# Fitting a nanobody to a helix and a strand

The target, a DUF2794 domain-containing protein from Inquilinus limosus, poses a problem of mixed chemistry. The site spans a helix and a strand where oily side chains lie among charged ones, so a binder must cover nonpolar surface without leaving polar groups buried and unpartnered.

Target sequence: MSQVLDLSQIRRGRGRVYFNRGELGQLLGLYFDRVAAGEWRDYAIDHSVGIAVFSVFRHSHDRPLYGIAKTVGAQGTEYSVYEGKHRLSRSRVLAEVLELFERKLTLVRD

Starting nanobody: QVQLQESGGGLVQAGGSLRLSCAASGSNISDYPVGWYRQAPGKQREFVAISFDTLIKYAGSVKGRFTISRDNAKNTVYLQMNSLEPEDTAVYYCNVYKDGKHYWGQGTQVTVSA

Computed backbone of the complex, before any changes:
């Protein structure tokens, strides 16, 4: 059984959450750019009550390297990037959390 | 639940062309990510091309030479391979991601001779 991201701390809404076609396009675009760079090898998409997660893997049977989560709750939609239990980024705009992966285009900060 | 069957492989000389087909049955594939992968002897299976909605991406090694396309009326995906090189020799696999699962065909052999 593959290790999935720890979601115990995430507050959930009531309905099943899905990535829409635009969101999937953005996620798959990023994913396949990273596959072309040799960094990622597999992905999985999980839709659950209150949360959807796009997971990326170095190897098919390992822990996810990262998870990109969409949560829908009382305060609306939020996106987060996780590495294990650690939240690396969050925003109400998917493109903003995905900027984490654009390190060559992001200004380095101390 | 999705069955995929590749065809169109064969032996071709360098510089030649082949068109691979992937016929799907058991489910309509028009709304799902569909792609081509390949595996050469002794190597890991590698990404070649993907199609989803308006997204089309290629591996760097095939960009400009290979074209993925769909015929949704026939529930079929194609890979047009031009300017073939010996390094393109591999078994080519069609893939669909649907309902949390990757579906694979049995593969079609492409052999490019010098």
């Amino acid at each position: 059984m593959s290790q999935v991201l720890d979601l115990s701390q995430i507050r959930r809404g009531r309905g099943r959450v899905y990535f829409n076609r635009g969101e999937l396009g953005q996620l798959l675009g990023l994913y396949f750019d990273r596959v072309a760079a040799g960094e990622w090898r597999d992905y999985a998409i999980d839709h659950s009550v209150g949360i959807a997660v796009f997971s990326v893997f170095r190897h098919s049977h390992d822990r996810p390297l990262y998870g990109i989560a969409k949560t829908v709750g009382a305060q609306g939609t939020e996106y987060s990037v996780y590495e294990g239990k650690h939240r690396l980024s969050r925003s109400r705009v998917l493109a903003e959390v995905l900027e984490l992966f654009e390190r060559k285009l992001t200004l380095v900060r101390d | 639940q999705v069955q995929l069957q590749e065809s169109g492989g064969g032996l071709v000389q360098a510089g030649g062309s082949l068109r691979l087909s992937c016929a799907a049955s058991g489910s309509n594939i028009s709304d799902y990510p569909v792609g081509w992968y390949r595996q050469a002897p002794g190597k890991q299976r590698e990404f070649v091309a993907i199609s989803f909605d308006t997204l089309i991406k290629y591996a760097g090694s095939v960009k400009g030479r290979f074209t993925i396309s769909r015929d949704n009326a026939k529930n079929t995906v194609y890979l047009q391979m031009n300017s073939l090189e010996p390094e393109d020799t591999a078994v080519y696999y069609c893939n669909v991601y649907k309902d949390g699962k990757h579906y694979w065909g049995q593969g079609t052999q492409v052999t490019v001779s010098a």

Every structure and effect on binding described here is computed, with outcomes taken from an interface score and not from measurement. Residues are numbered sequentially along each chain, not by an antibody scheme. Each round makes one or more swaps in the reference, the best design so far, and is compared with it.

## The strand and the middle of the helix

Round 1 tries Y97F in CDR3. The binder's Tyr97 lies against target Tyr43, Ala44 and Ile45 and hydrogen-bonds to the Ile45 backbone. The variant ranks worse than the reference. Phe97 still meets Tyr43 and Ile45 but loses Ala44 and the hydrogen bond, suggesting that the hydroxyl helps fasten the ring to the strand.

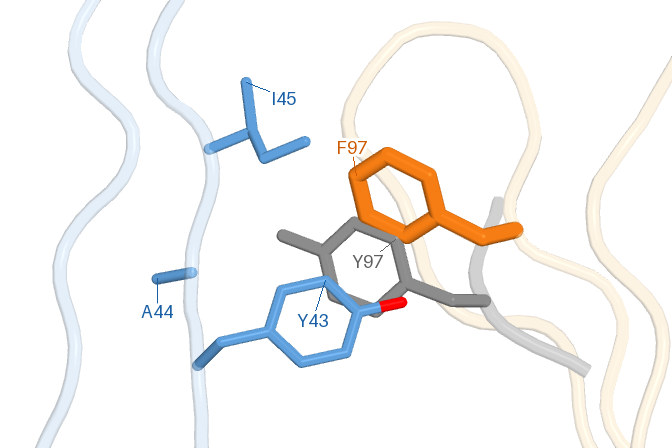
Y97F beside target Tyr43, Ala44 and Ile45, with the old side chain gray, the new one orange and target residues blue. Here and below, any dashes link polar atoms that lie close in one sampled model; some don't hold up in repeat predictions, and the text doesn't count them.

Round 2 makes L55E in CDR2, where the leucine rests on Leu28 and Gly29 of the target helix. It scores far below the reference, and the complex cannot be modelled with confidence. A carboxylate probably pays heavily for shedding water against this nonpolar patch.

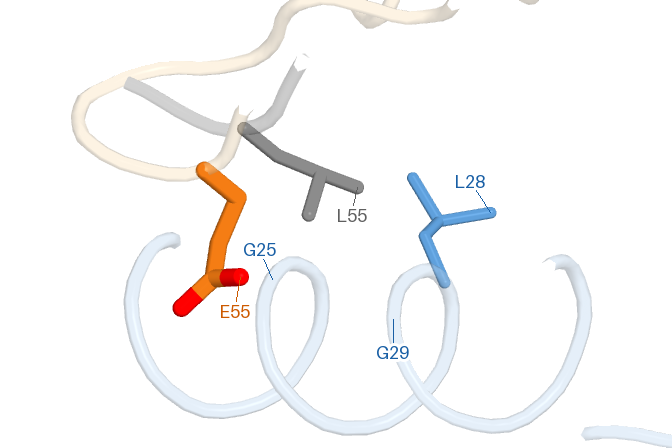
L55E near target Gly25, Leu28 and Gly29.

Round 3 combines S30D/Y32D/Y97F/K98R across CDR1 and CDR3. Of the old residues, only Tyr97, on the target strand, makes steady contact. The predicted effect is strongly negative, and no reliable pose emerges. Y97F was unfavorable alone and may contribute, but the other swaps cannot be judged separately.

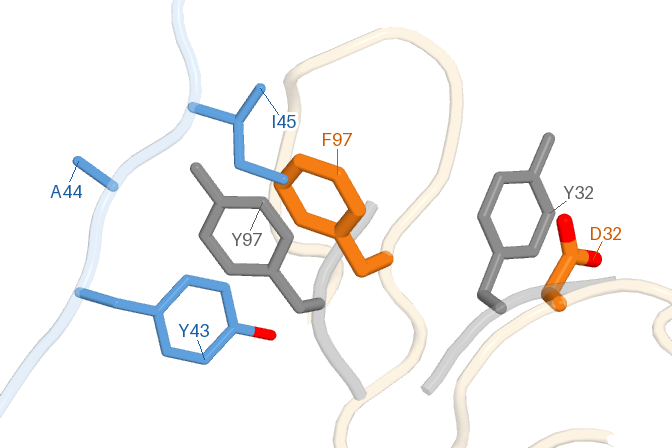
Y97F and Y32D, shown with target Tyr43, Ala44 and Ile45.

## Along the helix, from Phe32 to Arg21

Round 4 introduces P33K/I50T. Pro33 in CDR1 touches target Leu28, while Ile50 in CDR2 touches target Phe32. The pair ranks far worse and leaves the nanobody's placement uncertain. Both swaps bring polar groups to oily side chains, and removing proline may also loosen the loop, so either could be responsible.

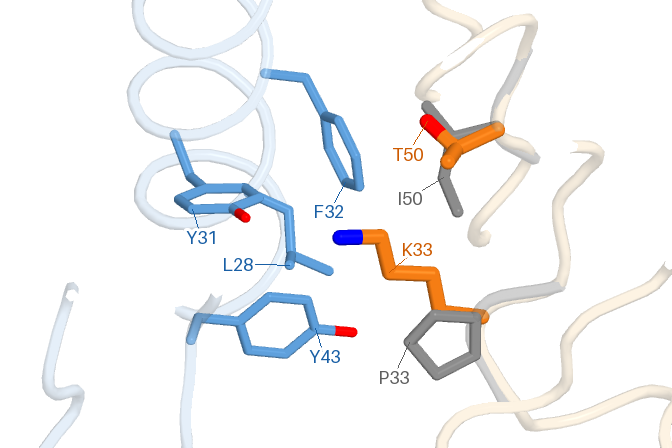
P33K/I50T laid onto the earlier design's pose, with target Leu28, Tyr31, Phe32 and Tyr43.

Round 5 tests I50V, trimming a carbon from the isoleucine that meets target Phe32. This scores above the reference and is carried forward. Val50 keeps the contact, so a shorter nonpolar side chain may accommodate the ring more comfortably.

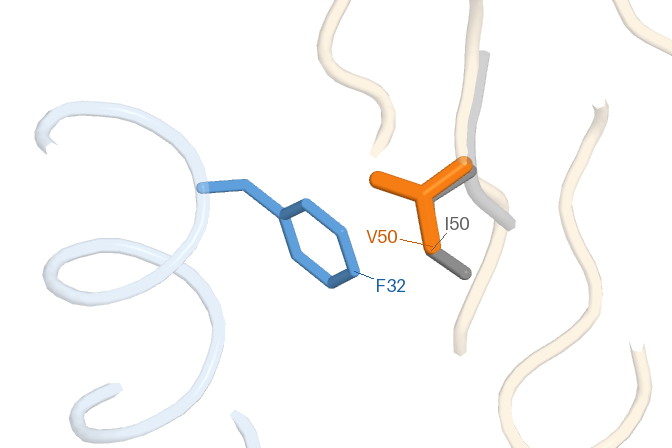
I50V next to target Phe32.

Round 6 applies S30D/Y32N/V50I/K101A. Val50 sits against target Phe32, and the other replaced residues have no lasting partners on the target. The result is far inferior by the score. Ile50 still meets Phe32, Asp30 only grazes target Arg21, and Asn32 and Ala101 make no steady contact. Restoring isoleucine probably costs something, but the contacts do not explain so large a drop.

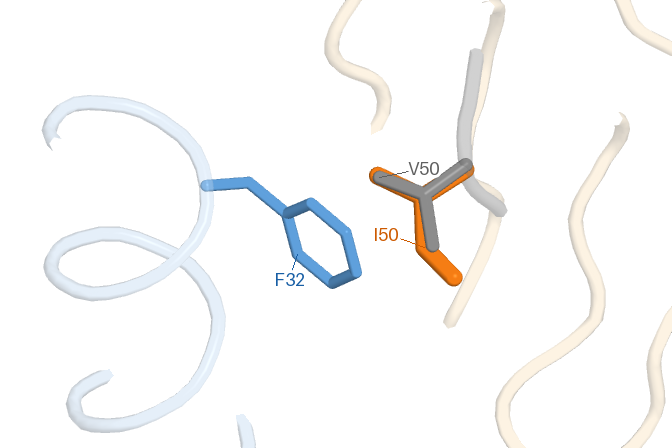
The V50I swap beside target Phe32.

Round 7 pairs V34M/F52Y. Val34 in CDR1 has no steady target contact, whereas Phe52 in CDR2 covers target Arg21, Leu24, Gly25 and Leu28. The predicted effect is positive, and both swaps enter the reference. Tyr52 covers the same residues, and Met34 stays outside the interface. The hydroxyl may suit the polar surroundings of Arg21, or methionine may adjust the nanobody's internal packing; the contacts cannot decide.

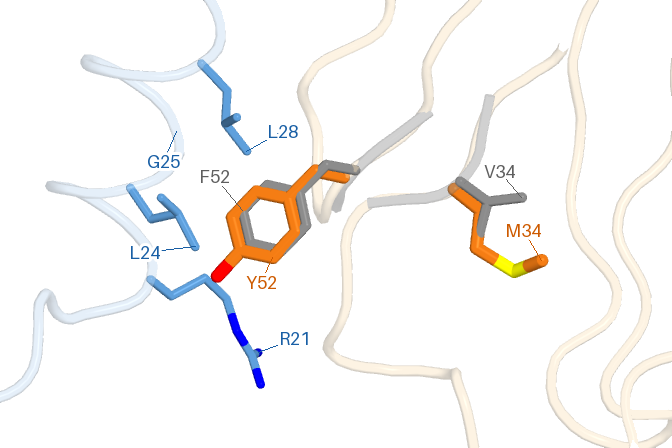
F52Y and V34M, shown with target Arg21, Leu24, Gly25 and Leu28.

Round 8 makes D53P/L55R in CDR2. Asp53 leans on target Arg21, and Leu55 on target Leu28 and Gly29. The variant scores far below the reference, with no dependable model of the complex. Charge at position 55 is again a plausible cause, although proline could also distort the loop.

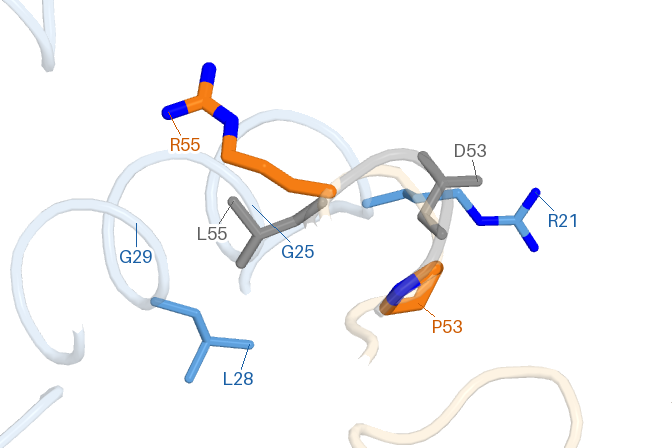
D53P/L55R laid onto the earlier design's pose, with target Arg21, Gly25, Leu28 and Gly29.

Round 9 tries V50A, cutting the side chain that faces target Phe32 down to a methyl group. It ranks better and becomes the reference. Ala50 still reaches Phe32, and the binder's framework residue Phe47 gains contact with target Ala36. The progression from isoleucine through valine to alanine suggests that less bulk here lets the neighboring surfaces settle together.

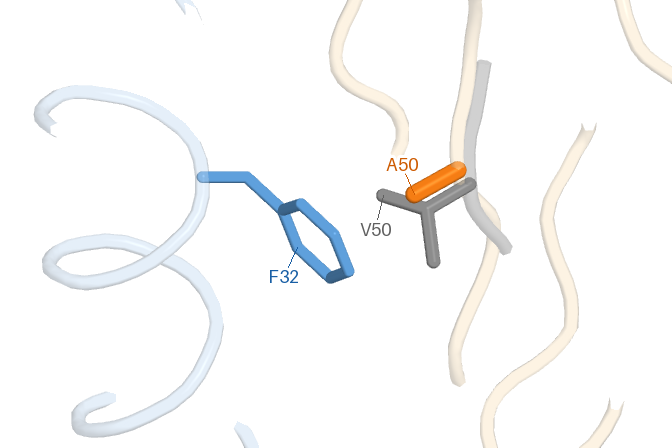
V50A facing target Phe32.

## Around the helix glycines

Round 10 makes Y52L, replacing the ring that spans target Arg21, Leu24, Gly25 and Leu28. The variant is inferior by the score. Leu52 only brushes Arg21, Leu24 and Leu28, and the binder's Asp53 loses its contact with Arg21. Glycine has no side chain and leaves a shallow hollow on a helix, which a flat ring probably covers better than a branched leucine.

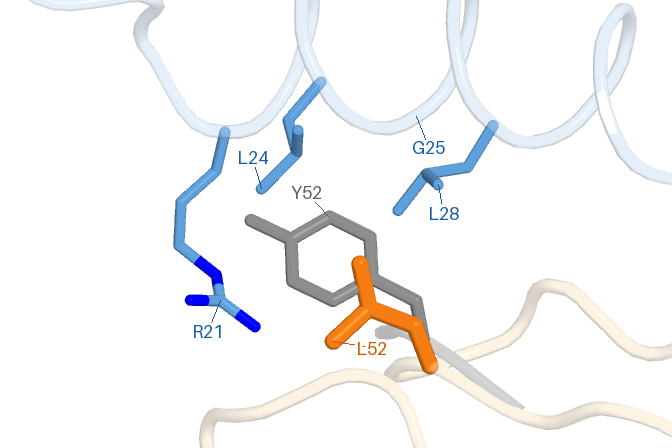
Y52L with target Arg21, Leu24, Gly25 and Leu28.

Round 11 tests L55W, enlarging the residue that lies over target Leu28 and Gly29. It ranks far worse. Yet Trp55 keeps those partners, adds target Gly25 and Phe32, and hydrogen-bonds to the Gly25 backbone. These contacts do not account for the result. The bulky indole may strain the surrounding fit, a reminder that touching more of the target need not improve predicted binding.

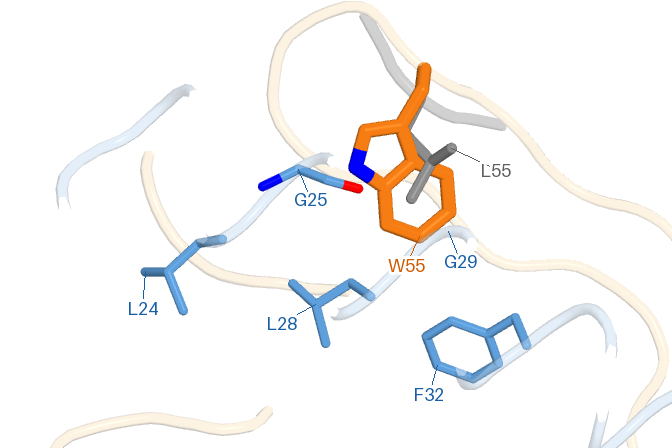
L55W among target Leu24, Gly25, Leu28, Gly29 and Phe32.

## The Arg21 end of the helix and the strand

Round 12 removes two hydroxyls with Y52F/Y97F. Tyr52 covers the helix patch around target Gly25, while Tyr97 lies along the strand and bonds to the target Ile45 backbone. The predicted effect is negative. Both phenylalanines keep their packing partners, but the hydrogen bond disappears. That agrees with round 1 and leaves the value of the Tyr52 hydroxyl unsettled.

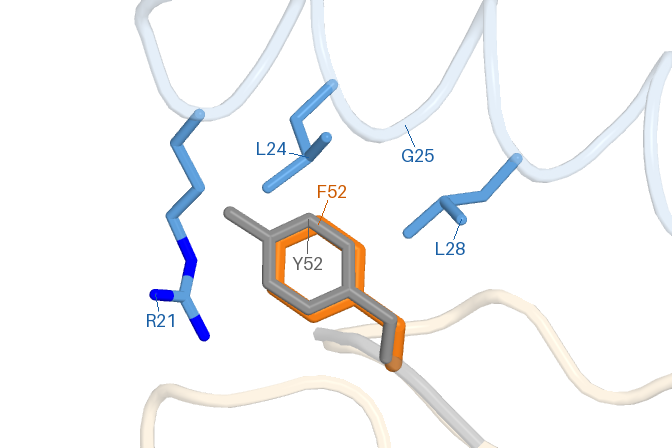
The Y52F swap with target Arg21, Leu24, Gly25 and Leu28.

Round 13 tries D53G, deleting a side chain that rests against target Arg21. The variant scores about level with the reference, which is retained. Gly53 has no steady target contact, so the aspartate's packing appears to add little in this setting, or glycine's flexibility offsets its loss.

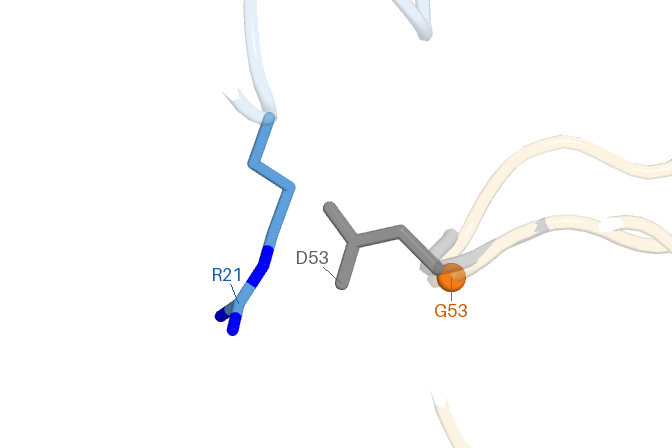
D53G near target Arg21.

Round 14 combines A50I/Y52F/Y97F/K101A. Ala50 meets target Phe32, the tyrosines occupy their helix and strand patches, and Lys101 has no regular partner. This scores far below the reference. Ile50 still touches Phe32, but binder Phe47 loses target Ala36. Phe52 loses target Arg21, Phe97 loses target Ala44 and the Ile45 hydrogen bond, and Ala101 remains unengaged. Several losses probably accumulate, consistent with the single swaps at positions 50 and 97.

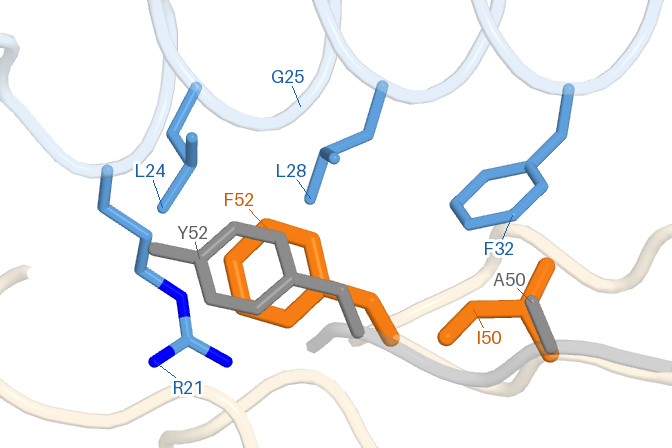
Y52F and A50I with target Arg21, Leu24, Gly25, Leu28 and Phe32.

Round 15 applies D31A/Y52D/Y97D/K101R. Asp31 in CDR1 forms a salt bridge with target Arg21, Tyr52 and Tyr97 cover helix and strand, and Lys101 makes no steady contact. The variant ranks far worse, and no trustworthy pose is found. Exchanging both rings for small charged groups while removing a salt bridge plausibly dismantles much of the interface, though no swap can be singled out.

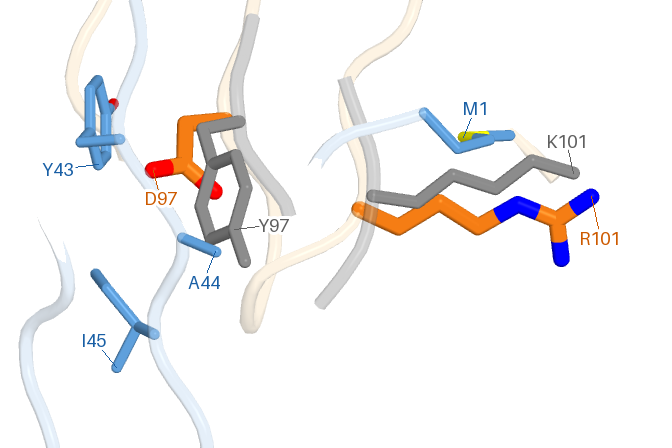
Y97D and K101R laid onto the earlier design's pose, with target Met1, Tyr43, Ala44 and Ile45.

## Around the target's Asp42 and Tyr43

Round 16 introduces I29V/I56R/A59V/H102F. Ile29 in CDR1 and Ile56 in CDR2 lack steady target contacts, and Ala59 in CDR2 skims target Ala36. His102 in CDR3 lies against target Tyr43 and hydrogen-bonds to its backbone and to target Asp42. The combination is superior by the score, and all four swaps are kept.

Phe102 retains the Tyr43 contact without those hydrogen bonds, and the binder's framework Gln44 loses its bond to target Arg41. Val59 still only skims Ala36, while Val29 and Arg56 find no steady partner. The contacts offer no clear reason for the gain. Phenylalanine may be cheaper to bury than histidine, or the other swaps may act through loop shape.

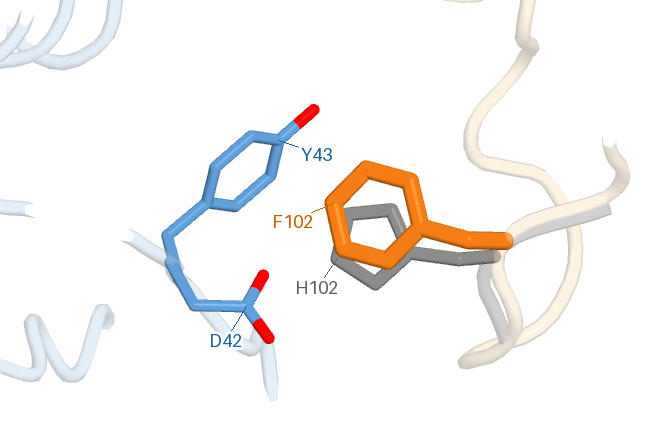
The H102F swap beside target Asp42 and Tyr43.

Round 17 tests Y97R, replacing the ring that runs along target Tyr43, Ala44 and Ile45 and bonds to the Ile45 backbone. It scores below the reference. Arg97 forms a salt bridge with target Asp42, touches Tyr43 and bonds to its backbone. However, it gives up Ala44 and Ile45, and binder Phe102 loses Tyr43. The new polar interactions apparently do not repay the lost aromatic packing.

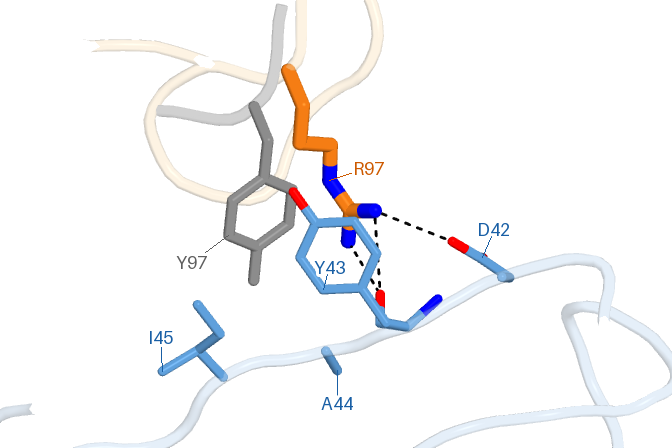
Y97R with target Asp42, Tyr43, Ala44 and Ile45.

Round 18 pairs D53S/F102L. In this reference, Asp53 both rests on target Arg21 and forms a salt bridge with it, while Phe102 meets target Tyr43. The predicted effect is strongly negative. Ser53 touches Arg21 without the charge pairing, and Leu102 has no steady contact. The tolerance of D53G points toward the lost ring as a cause, but that earlier reference lacked the Asp53 salt bridge, so both swaps may matter.

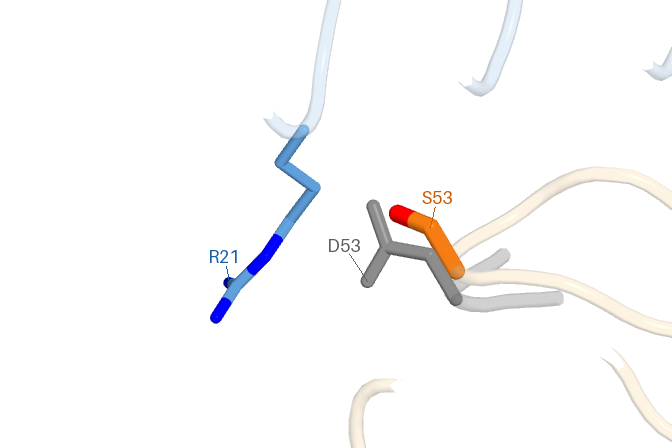
The D53S swap beside target Arg21.

## The whole interface

The best design overall is the reference from round 16, carrying I29V/V34M/I50A/F52Y/I56R/A59V/H102F. It ranks far better than the start, and its interface is predicted with confidence.

Final nanobody: QVQLQESGGGLVQAGGSLRLSCAASGSNVSDYPMGWYRQAPGKQREFVAASYDTLRKYVGSVKGRFTISRDNAKNTVYLQMNSLEPEDTAVYYCNVYKDGKFYWGQGTQVTVSA

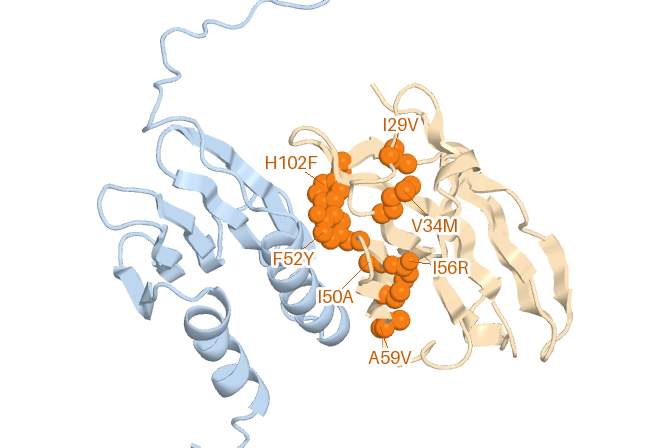
The whole final complex, with the target pale blue, the binder pale orange and side chains that differ from the start as orange spheres.

Along the helix, the predictions favor nonpolar side chains of well-matched size. Binder position 52 suits an aromatic ring over target Gly25, and position 55 suits leucine over target Leu28 and Gly29. Position 50 does best as a small alanine against target Phe32, with binder Pro33 and Phe47 completing the nonpolar surface. Charges flank this patch: binder Asp31 and Asp53 pair with target Arg21, and binder Lys57 with target Asp33, although no round isolates the worth of these salt bridges.

On the strand, the predictions favor tyrosine at binder position 97, which combines ring packing with a hydrogen bond to the target Ile45 backbone. Less certainly, they favor a ring at position 102 against target Tyr43. They disfavor charge or a much larger side chain at 55, added bulk at 50, and loss of the rings at 52 and 97, even where a replacement brings new contacts.